Nanobody edits against a CRM domain-containing protein from Nitrosomonadaceae

A helix glutamate, beside a hydrophobic patch and across from a lysine-bearing loop, marks this site on a CRM domain-containing protein from Nitrosomonadaceae. All structures and binding outcomes here are predicted, and none is measured.

Target sequence, possibly a single domain: MLEITLAHRLSLRSLAHTINPTVIVSKKGLSENIIKELDQRLRNHELIKIRVLIDDRGTREVLFTEICESLMAAPIQHVGKILIIYRPKPEETKNLAKNKFFKKRELRRTKRSFQS

Starting nanobody: QVQLVESGGGSVQAGGSLRLSCAASGNTSSIKVMGWFRQGPGKEREGVASISRRAGLTYYTDSVKGRFTISQDNAKNTIYLQMNSLKPEDTAMYFCAGGRYFLLEGDEPEDFAYWGRGTQVTVSS

Co-folded model of the target and the binder:
């Protein structure tokens, strides 16, 4: 799966609030067709939400890992029955070192905000 | 370049038990789910049971629930099917199958990429 900085992940979690689920994964889990659809969505929209029709959270966590490994995507967040994943277009991959620097800056500000 | 080899088939009286094994070799890291299918004379191949490799999550077709148990030994790249309370209608060629994607309900043959040659199970009255 794709590795990203904590600061980058937190920024993507914030952006995800404004997007709607675009893919539904049924109780049967993954298939070649689902993987192809997810890949196409990631090629068009680097950050996507997946609605999962599986009630068990542990099973949804396994699905999350399998999706991200299959697609080389980063796991952003698992909220209820929604999985949020990220995969940059090829040009965006060059910014991973910059995102590590941004992560350090973002983390410091977050801690100061909560230390009252 | 994945090979699946079944064993443990044979003949048994109704009410008896058998244990099938399926050993995987080759590029086994590509296998995310393994399962058992069966095909009786003049019938379509049907799903029997599946198990997800990472999570150990199991699925059974209704006709075998409570009688059959699928299990795995990932260190040996092997799955098992314990078949208890066998009935004549369980008579079939049993096939091991491997899939490349995480499936919770591995009951459709088209979702599986790798297949064994099968092992015969015959249950007499």

That glutamate is target Glu66, which initially forms salt bridges with binder Lys32 in CDR1 and Arg54 in CDR2. CDR3 lies along the target loop from Lys27 to Ser31. Numbering is sequential along each chain, not an antibody scheme. Each trial edits the binder's current lead, the best design so far.

After trial 1 puts histidine in place of Arg54, the binder is predicted to bind far more loosely. The arginine forms salt bridges with target Glu66 and Glu69. Histidine is shorter and mostly neutral, probably a poor match for these acids, and the variant has no reliably modelled position.

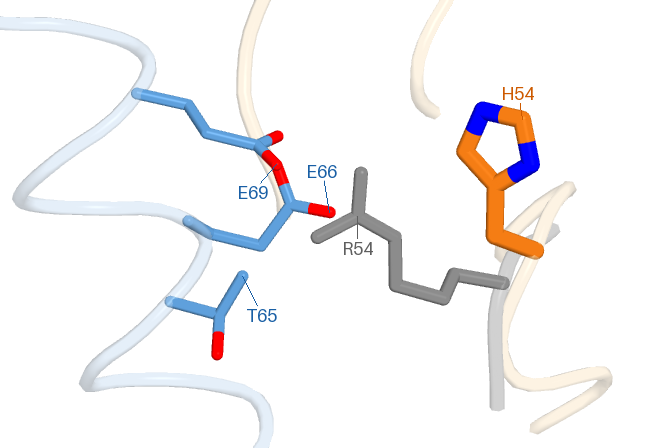
Histidine in place of Arg54 near target Glu66 and Glu69, with the old side chain gray, the new one orange and target residues blue. In every panel, a dashed line is a polar contact in that particular model; the text follows the consensus of the predictions, so the two can differ.

When it comes to trial 2, asparagine in place of Arg54, predicted binding gets worse. Asparagine hydrogen-bonds to target Glu66, but the arginine's salt bridges go, as does binder Phe102's packing against target Leu30. A neutral hydrogen bond seems a poor substitute for a long, charged side chain.

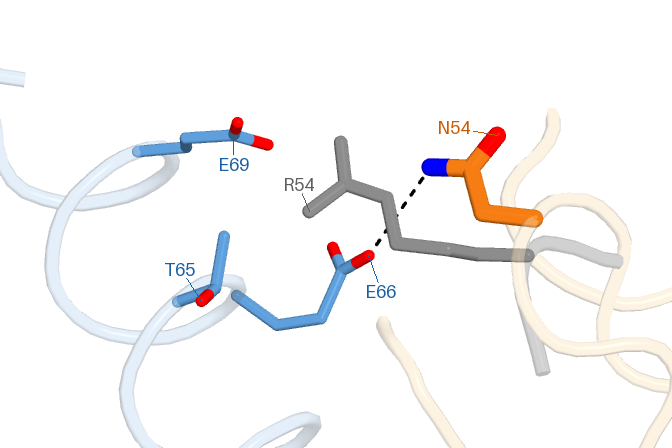
Asparagine in place of Arg54, with target Thr65, Glu66 and Glu69.

Trial 3, tyrosine in place of Phe102 in CDR3: probable impairment. Either residue makes a backbone hydrogen bond with target Leu30 and rests against Leu30, Val62, Leu63 and Glu66. These unchanged contacts do not explain the loss, though a hydroxyl may be costly to bury in so nonpolar a patch.

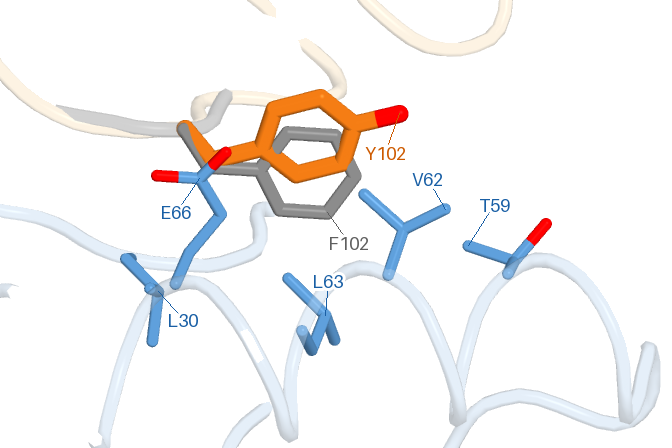
Tyrosine in place of Phe102, with target Leu30, Val62, Leu63 and Glu66.

In trial 4, the expected effect on affinity of glutamate in place of both Leu103 and Leu104 is highly detrimental. Leu103 only grazes the target, whereas Leu104 nestles against target Lys27, Lys28, Ile54 and Thr59. No dependable complex emerges. Charge at the more enclosed position 104 is a plausible cause, but the edits are not separated.

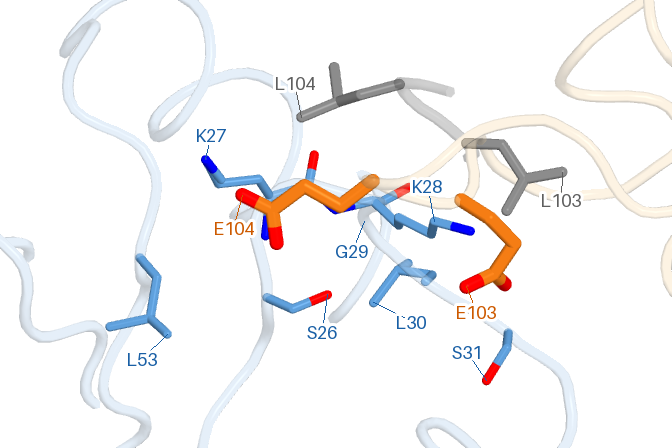
Glutamate in place of Leu103 and Leu104, laid onto the earlier design's pose, with target Lys27, Lys28 and Leu30.

In simulations of trial 5, the variant with tyrosine in place of Glu105 is predicted to bind less favorably than the current lead. The glutamate touches target Lys28, and tyrosine reaches Lys27 too, but binder Lys32 loses its salt bridge to target Glu66. That loss, or removing an acid near the lysines, may outweigh the added packing.

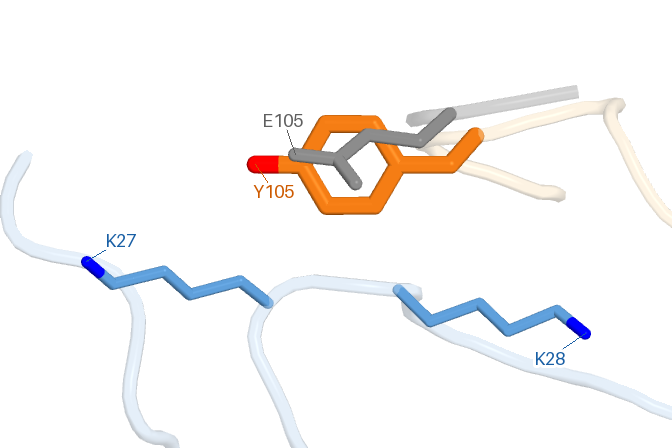
Tyrosine in place of Glu105, with target Lys27 and Lys28.

Trial 6 puts glutamine in place of both Lys32 and Glu105, lysine in place of Tyr101 and isoleucine in place of Phe102. The computed verdict is greatly reduced binding. The edits remove charges facing target Glu66 and Lys28, along with the rings against target Leu30. The variant's placement is uncertain, and no single edit can be blamed.

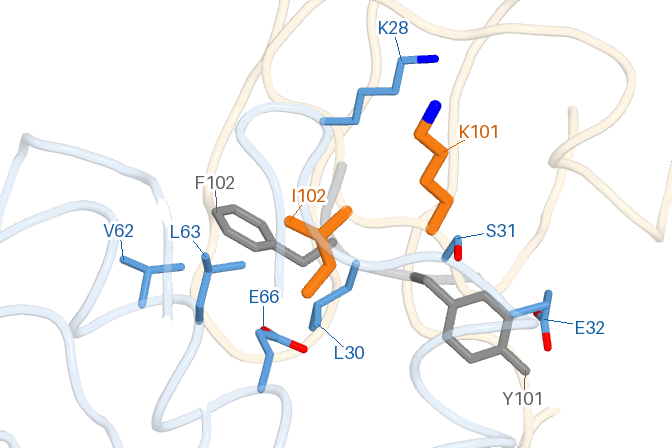
Isoleucine in place of Phe102 and lysine in place of Tyr101, with target Leu30, Glu32 and Val62.

After trial 7 puts tyrosine in place of Lys32, the binder is expected to bind much more weakly. Tyrosine cannot reproduce the salt bridge to target Glu66, and the model finds no convincing fit. Lost charge, added bulk or both may be responsible.

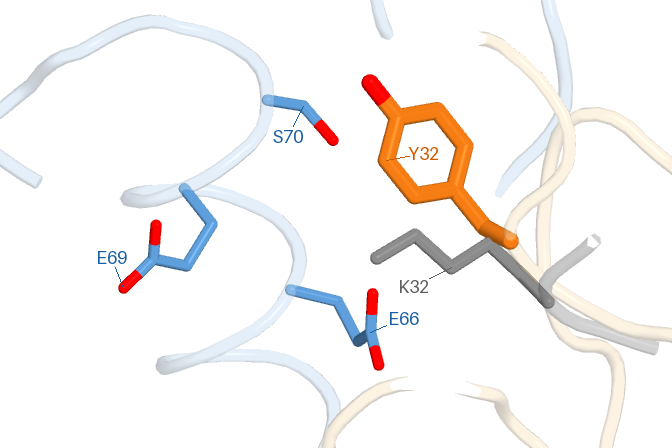
Tyrosine in place of Lys32, with target Glu66, Glu69 and Ser70.

As for trial 8, leucine in place of Arg54 and tyrosine in place of Glu105, predicted binding gets far worse. Leucine cannot pair with target Glu66 or Glu69, and the new contacts cannot be read reliably. The tyrosine alone costs less, which suggests that replacing the arginine adds to the damage.

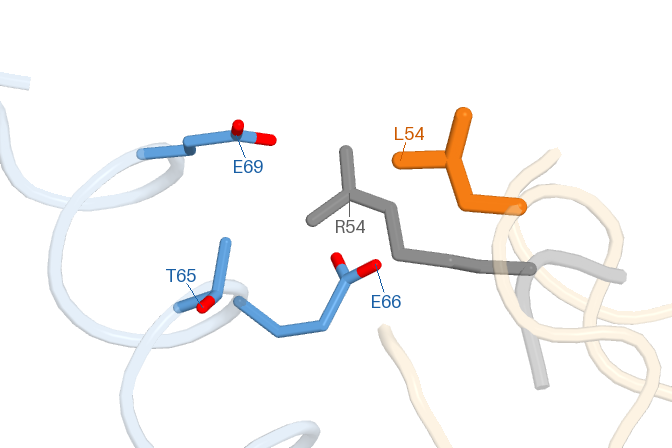
Leucine in place of Arg54, with target Thr65, Glu66 and Glu69.

Trial 9 brings arginine in place of both Leu57 and Phe102, tryptophan in place of Tyr101 and phenylalanine in place of Leu104: probable severe impairment. The original residues together cover target Leu30, Ile35, Thr59 and Val62, while the variant has no trustworthy arrangement. A charge in the hydrophobic patch or crowding by larger rings could explain it.

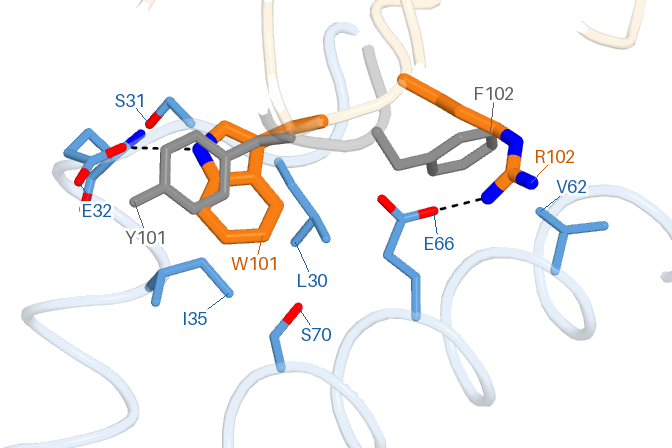
Tryptophan in place of Tyr101 and arginine in place of Phe102, with target Leu30, Ile35, Val62 and Glu66.

In trial 10, the predicted effect on affinity of glycine in place of Leu104 and leucine in place of Asp107 is strongly detrimental. The pair removes side-chain packing against target Ile54 and Thr59 and a salt bridge to target Lys28. Either loss could matter, and no clear binding mode remains.

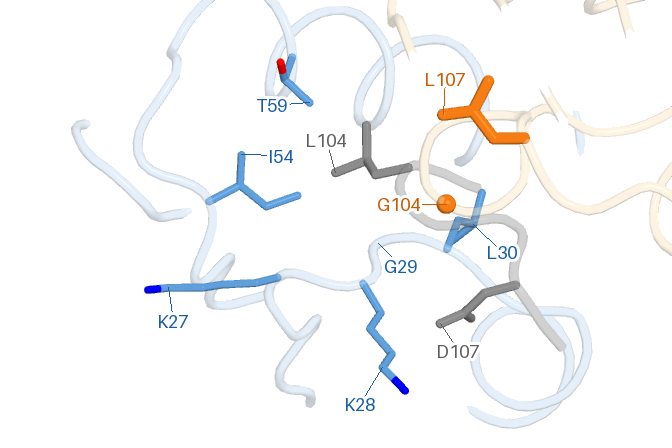
Glycine in place of Leu104 and leucine in place of Asp107, with target Lys28, Ile54 and Thr59.

In simulations of trial 11, the variant with glycine in place of Ala55 and lysine in place of Leu57 is computed to bind far more favorably than the current lead. Both CDR2 edits carry forward. Lysine keeps the leucine's contact with target Thr59, while glycine largely gives up the alanine's contact with target Val62. Binder Arg54 now lies against target Val62, Thr65 and Glu66, although binder Tyr101 leaves target Leu30. Glycine may give the arginine room to settle onto the helix, but neither edit is tested alone.

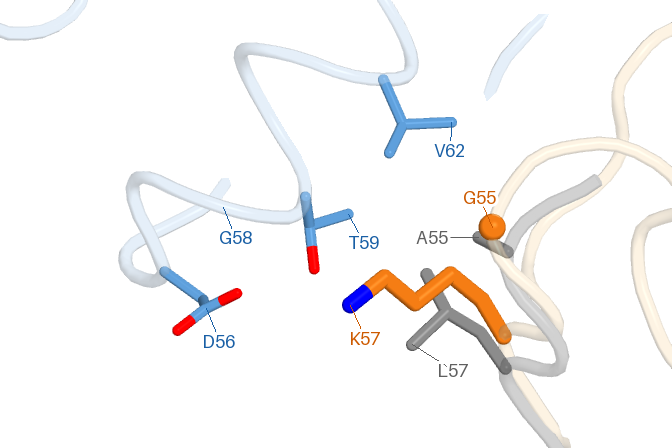
Lysine in place of Leu57 and glycine in place of Ala55, with target Asp56, Thr59 and Val62.

Trial 12 puts glycine in place of Arg54, alanine in place of Gly55, lysine in place of Leu104 and aspartate in place of Glu105. The modelled verdict is sharply reduced binding. The arginine's packing and salt bridge to target Glu66 are removed, and a charge replaces the leucine against target Ile54 and Thr59. With no credible complex, the individual effects stay unresolved.

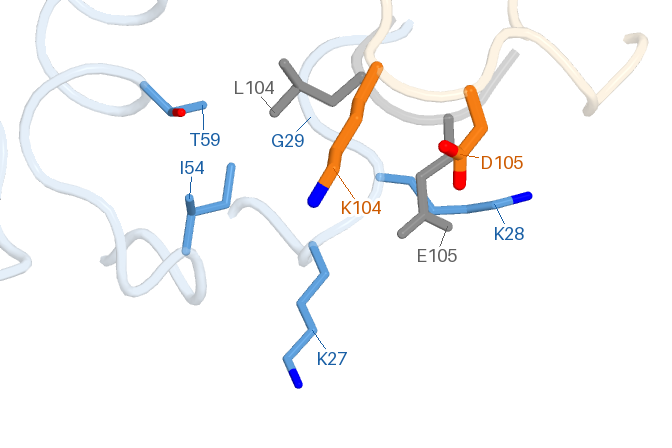
Lysine in place of Leu104 and aspartate in place of Glu105, with target Lys27, Lys28, Ile54 and Thr59.

After trial 13 puts arginine in place of Leu103 and methionine in place of Leu104, the binder is expected to bind more loosely. Where Leu103 only brushes the target loop, arginine leans on Lys28 and hydrogen-bonds to the Leu30 backbone. Methionine keeps the backbone bond to target Lys28 and contact with Thr59, but loses Gly29 and Ile54. A poorer fit, or positive charge near the target's lysines, may offset the gains.

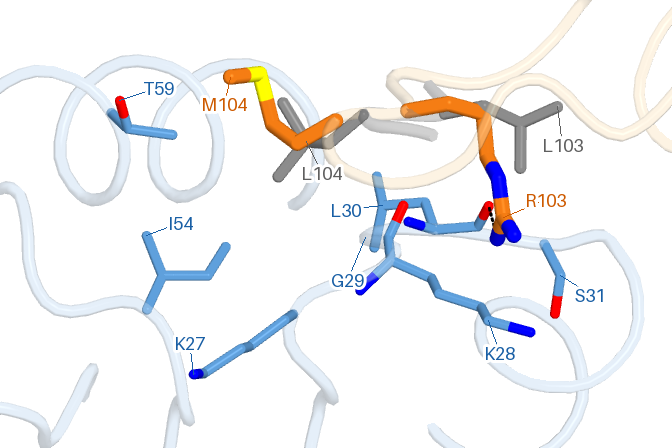
Methionine in place of Leu104 and arginine in place of Leu103, with target Lys28, Leu30, Ile54 and Thr59.

When it comes to trial 14, leucine in place of Phe102, predicted binding gets better, and the edit is kept. Leucine retains the backbone bond to target Leu30 and packing against Leu30 and Glu66, but gives up Val62 and Leu63. Binder Leu104 trades target Ile54 for Leu63, and binder Lys57 gains a salt bridge to target Asp56. The smaller hydrophobic side chain may let its neighbors seat better.

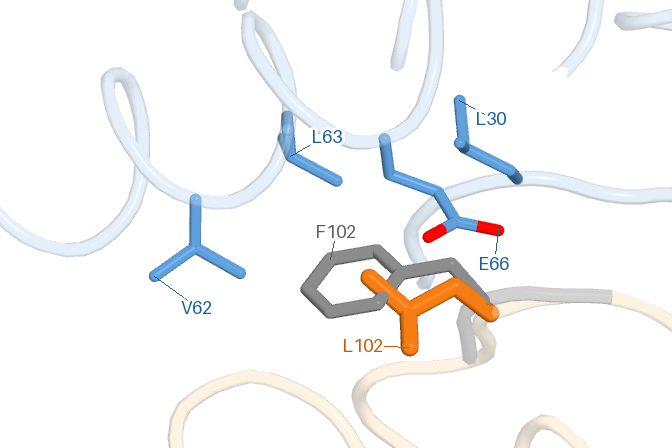
Leucine in place of Phe102, with target Leu30, Val62, Leu63 and Glu66.

Trial 15 brings lysine in place of Arg54, arginine in place of Tyr101, phenylalanine in place of Leu102 and isoleucine in place of Leu103: probable major impairment. Lysine touches only target Val62, without the salt bridges to Glu66 and Glu69, so charge alone may not suffice here. Position 101 loses target Ser31, position 103 stays peripheral, and the previous trial's edit is undone. Any of these changes may contribute.

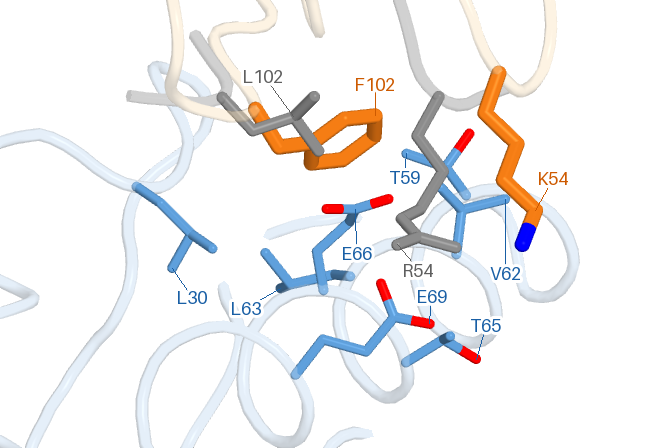
Phenylalanine in place of Leu102 and lysine in place of Arg54, with target Leu30, Val62, Glu66 and Glu69.

Trial 16 puts aspartate in place of Tyr101, asparagine in place of Leu102, methionine in place of Leu104 and tyrosine in place of Glu108. Expected effect on affinity: very detrimental. Small polar residues replace those covering target Ile35 and Leu30, and the binder cannot be placed with certainty. Lost hydrophobic packing is a reasonable but unisolated explanation.

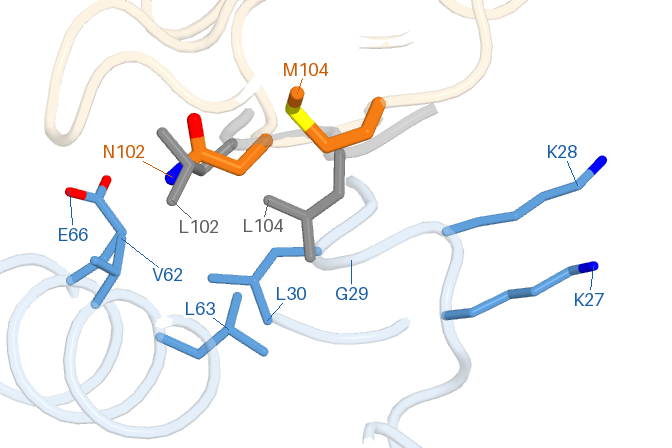
Methionine in place of Leu104 and asparagine in place of Leu102, laid onto the earlier design's pose, with target Lys28, Leu30 and Leu63.

Trial 17 puts leucine in place of Lys57, alanine in place of Gly99, phenylalanine in place of Tyr101 and tyrosine in place of Leu103. In simulations, this variant is predicted to bind more favorably than the current lead, and all its edits are kept. Unlike the glancing leucine, Tyr103 rests on target Ser31 and hydrogen-bonds to the Glu32 backbone. Phe101 keeps target Ser31, Glu32 and Ile35, while position 99 still makes no lasting contact. Leu57 exchanges polar bonds to target Asp56 and Thr59 for added packing against Val62, and binder Arg54 loses its bridge to target Glu69. The new contacts may outweigh these losses, but credit belongs to the group.

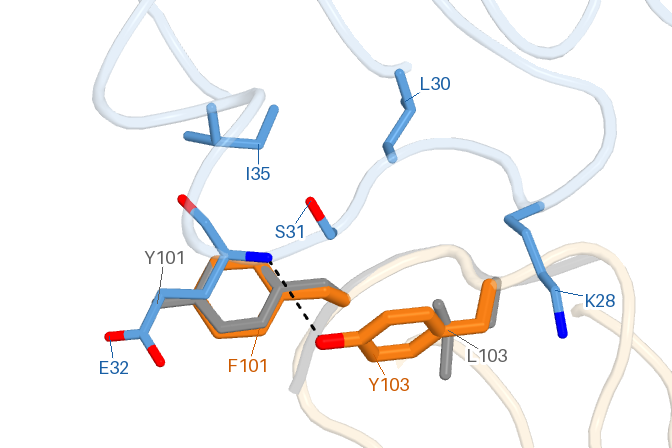
Phenylalanine in place of Tyr101 and tyrosine in place of Leu103, with target Ser31, Glu32 and Ile35.

The trial 17 design is the best overall, predicted to bind far better than the start through a confidently modelled interface. It differs from the start by Gly55, Ala99, Phe101, Leu102 and Tyr103.

Final nanobody: QVQLVESGGGSVQAGGSLRLSCAASGNTSSIKVMGWFRQGPGKEREGVASISRRGGLTYYTDSVKGRFTISQDNAKNTIYLQMNSLKPEDTAMYFCAGARFLYLEGDEPEDFAYWGRGTQVTVSS

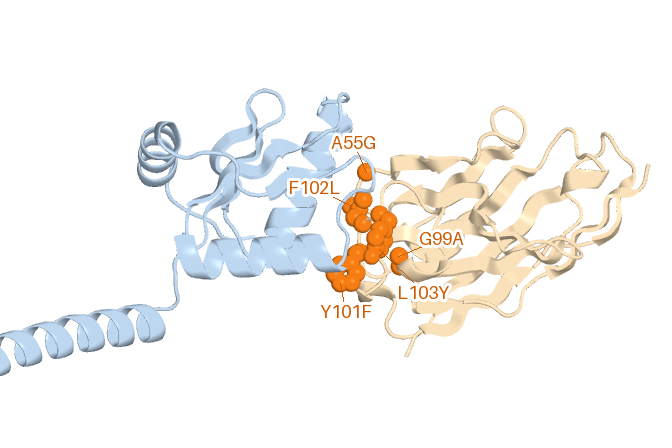
The whole final complex, with the target pale blue, the binder pale orange and side chains that differ from the start as orange spheres.

The predictions favor a binder with a hydrophobic center and complementary charges on either side. Binder Lys32 and Arg54 pair with target Glu66, while binder Asp107 and Glu108 pair with target Lys28. Between them, leucines at binder positions 102 and 104 cover the nonpolar patch and make backbone hydrogen bonds to target Leu30 and Lys28. On evidence from combined edits, the predictions also favor glycine at binder position 55 and aromatic rings at 101 and 103, while 57 accepts leucine or lysine. They disfavor replacing binder Arg54, putting tyrosine at 32, 102 or 105, and combinations that bring polar or charged side chains to 102 or 104.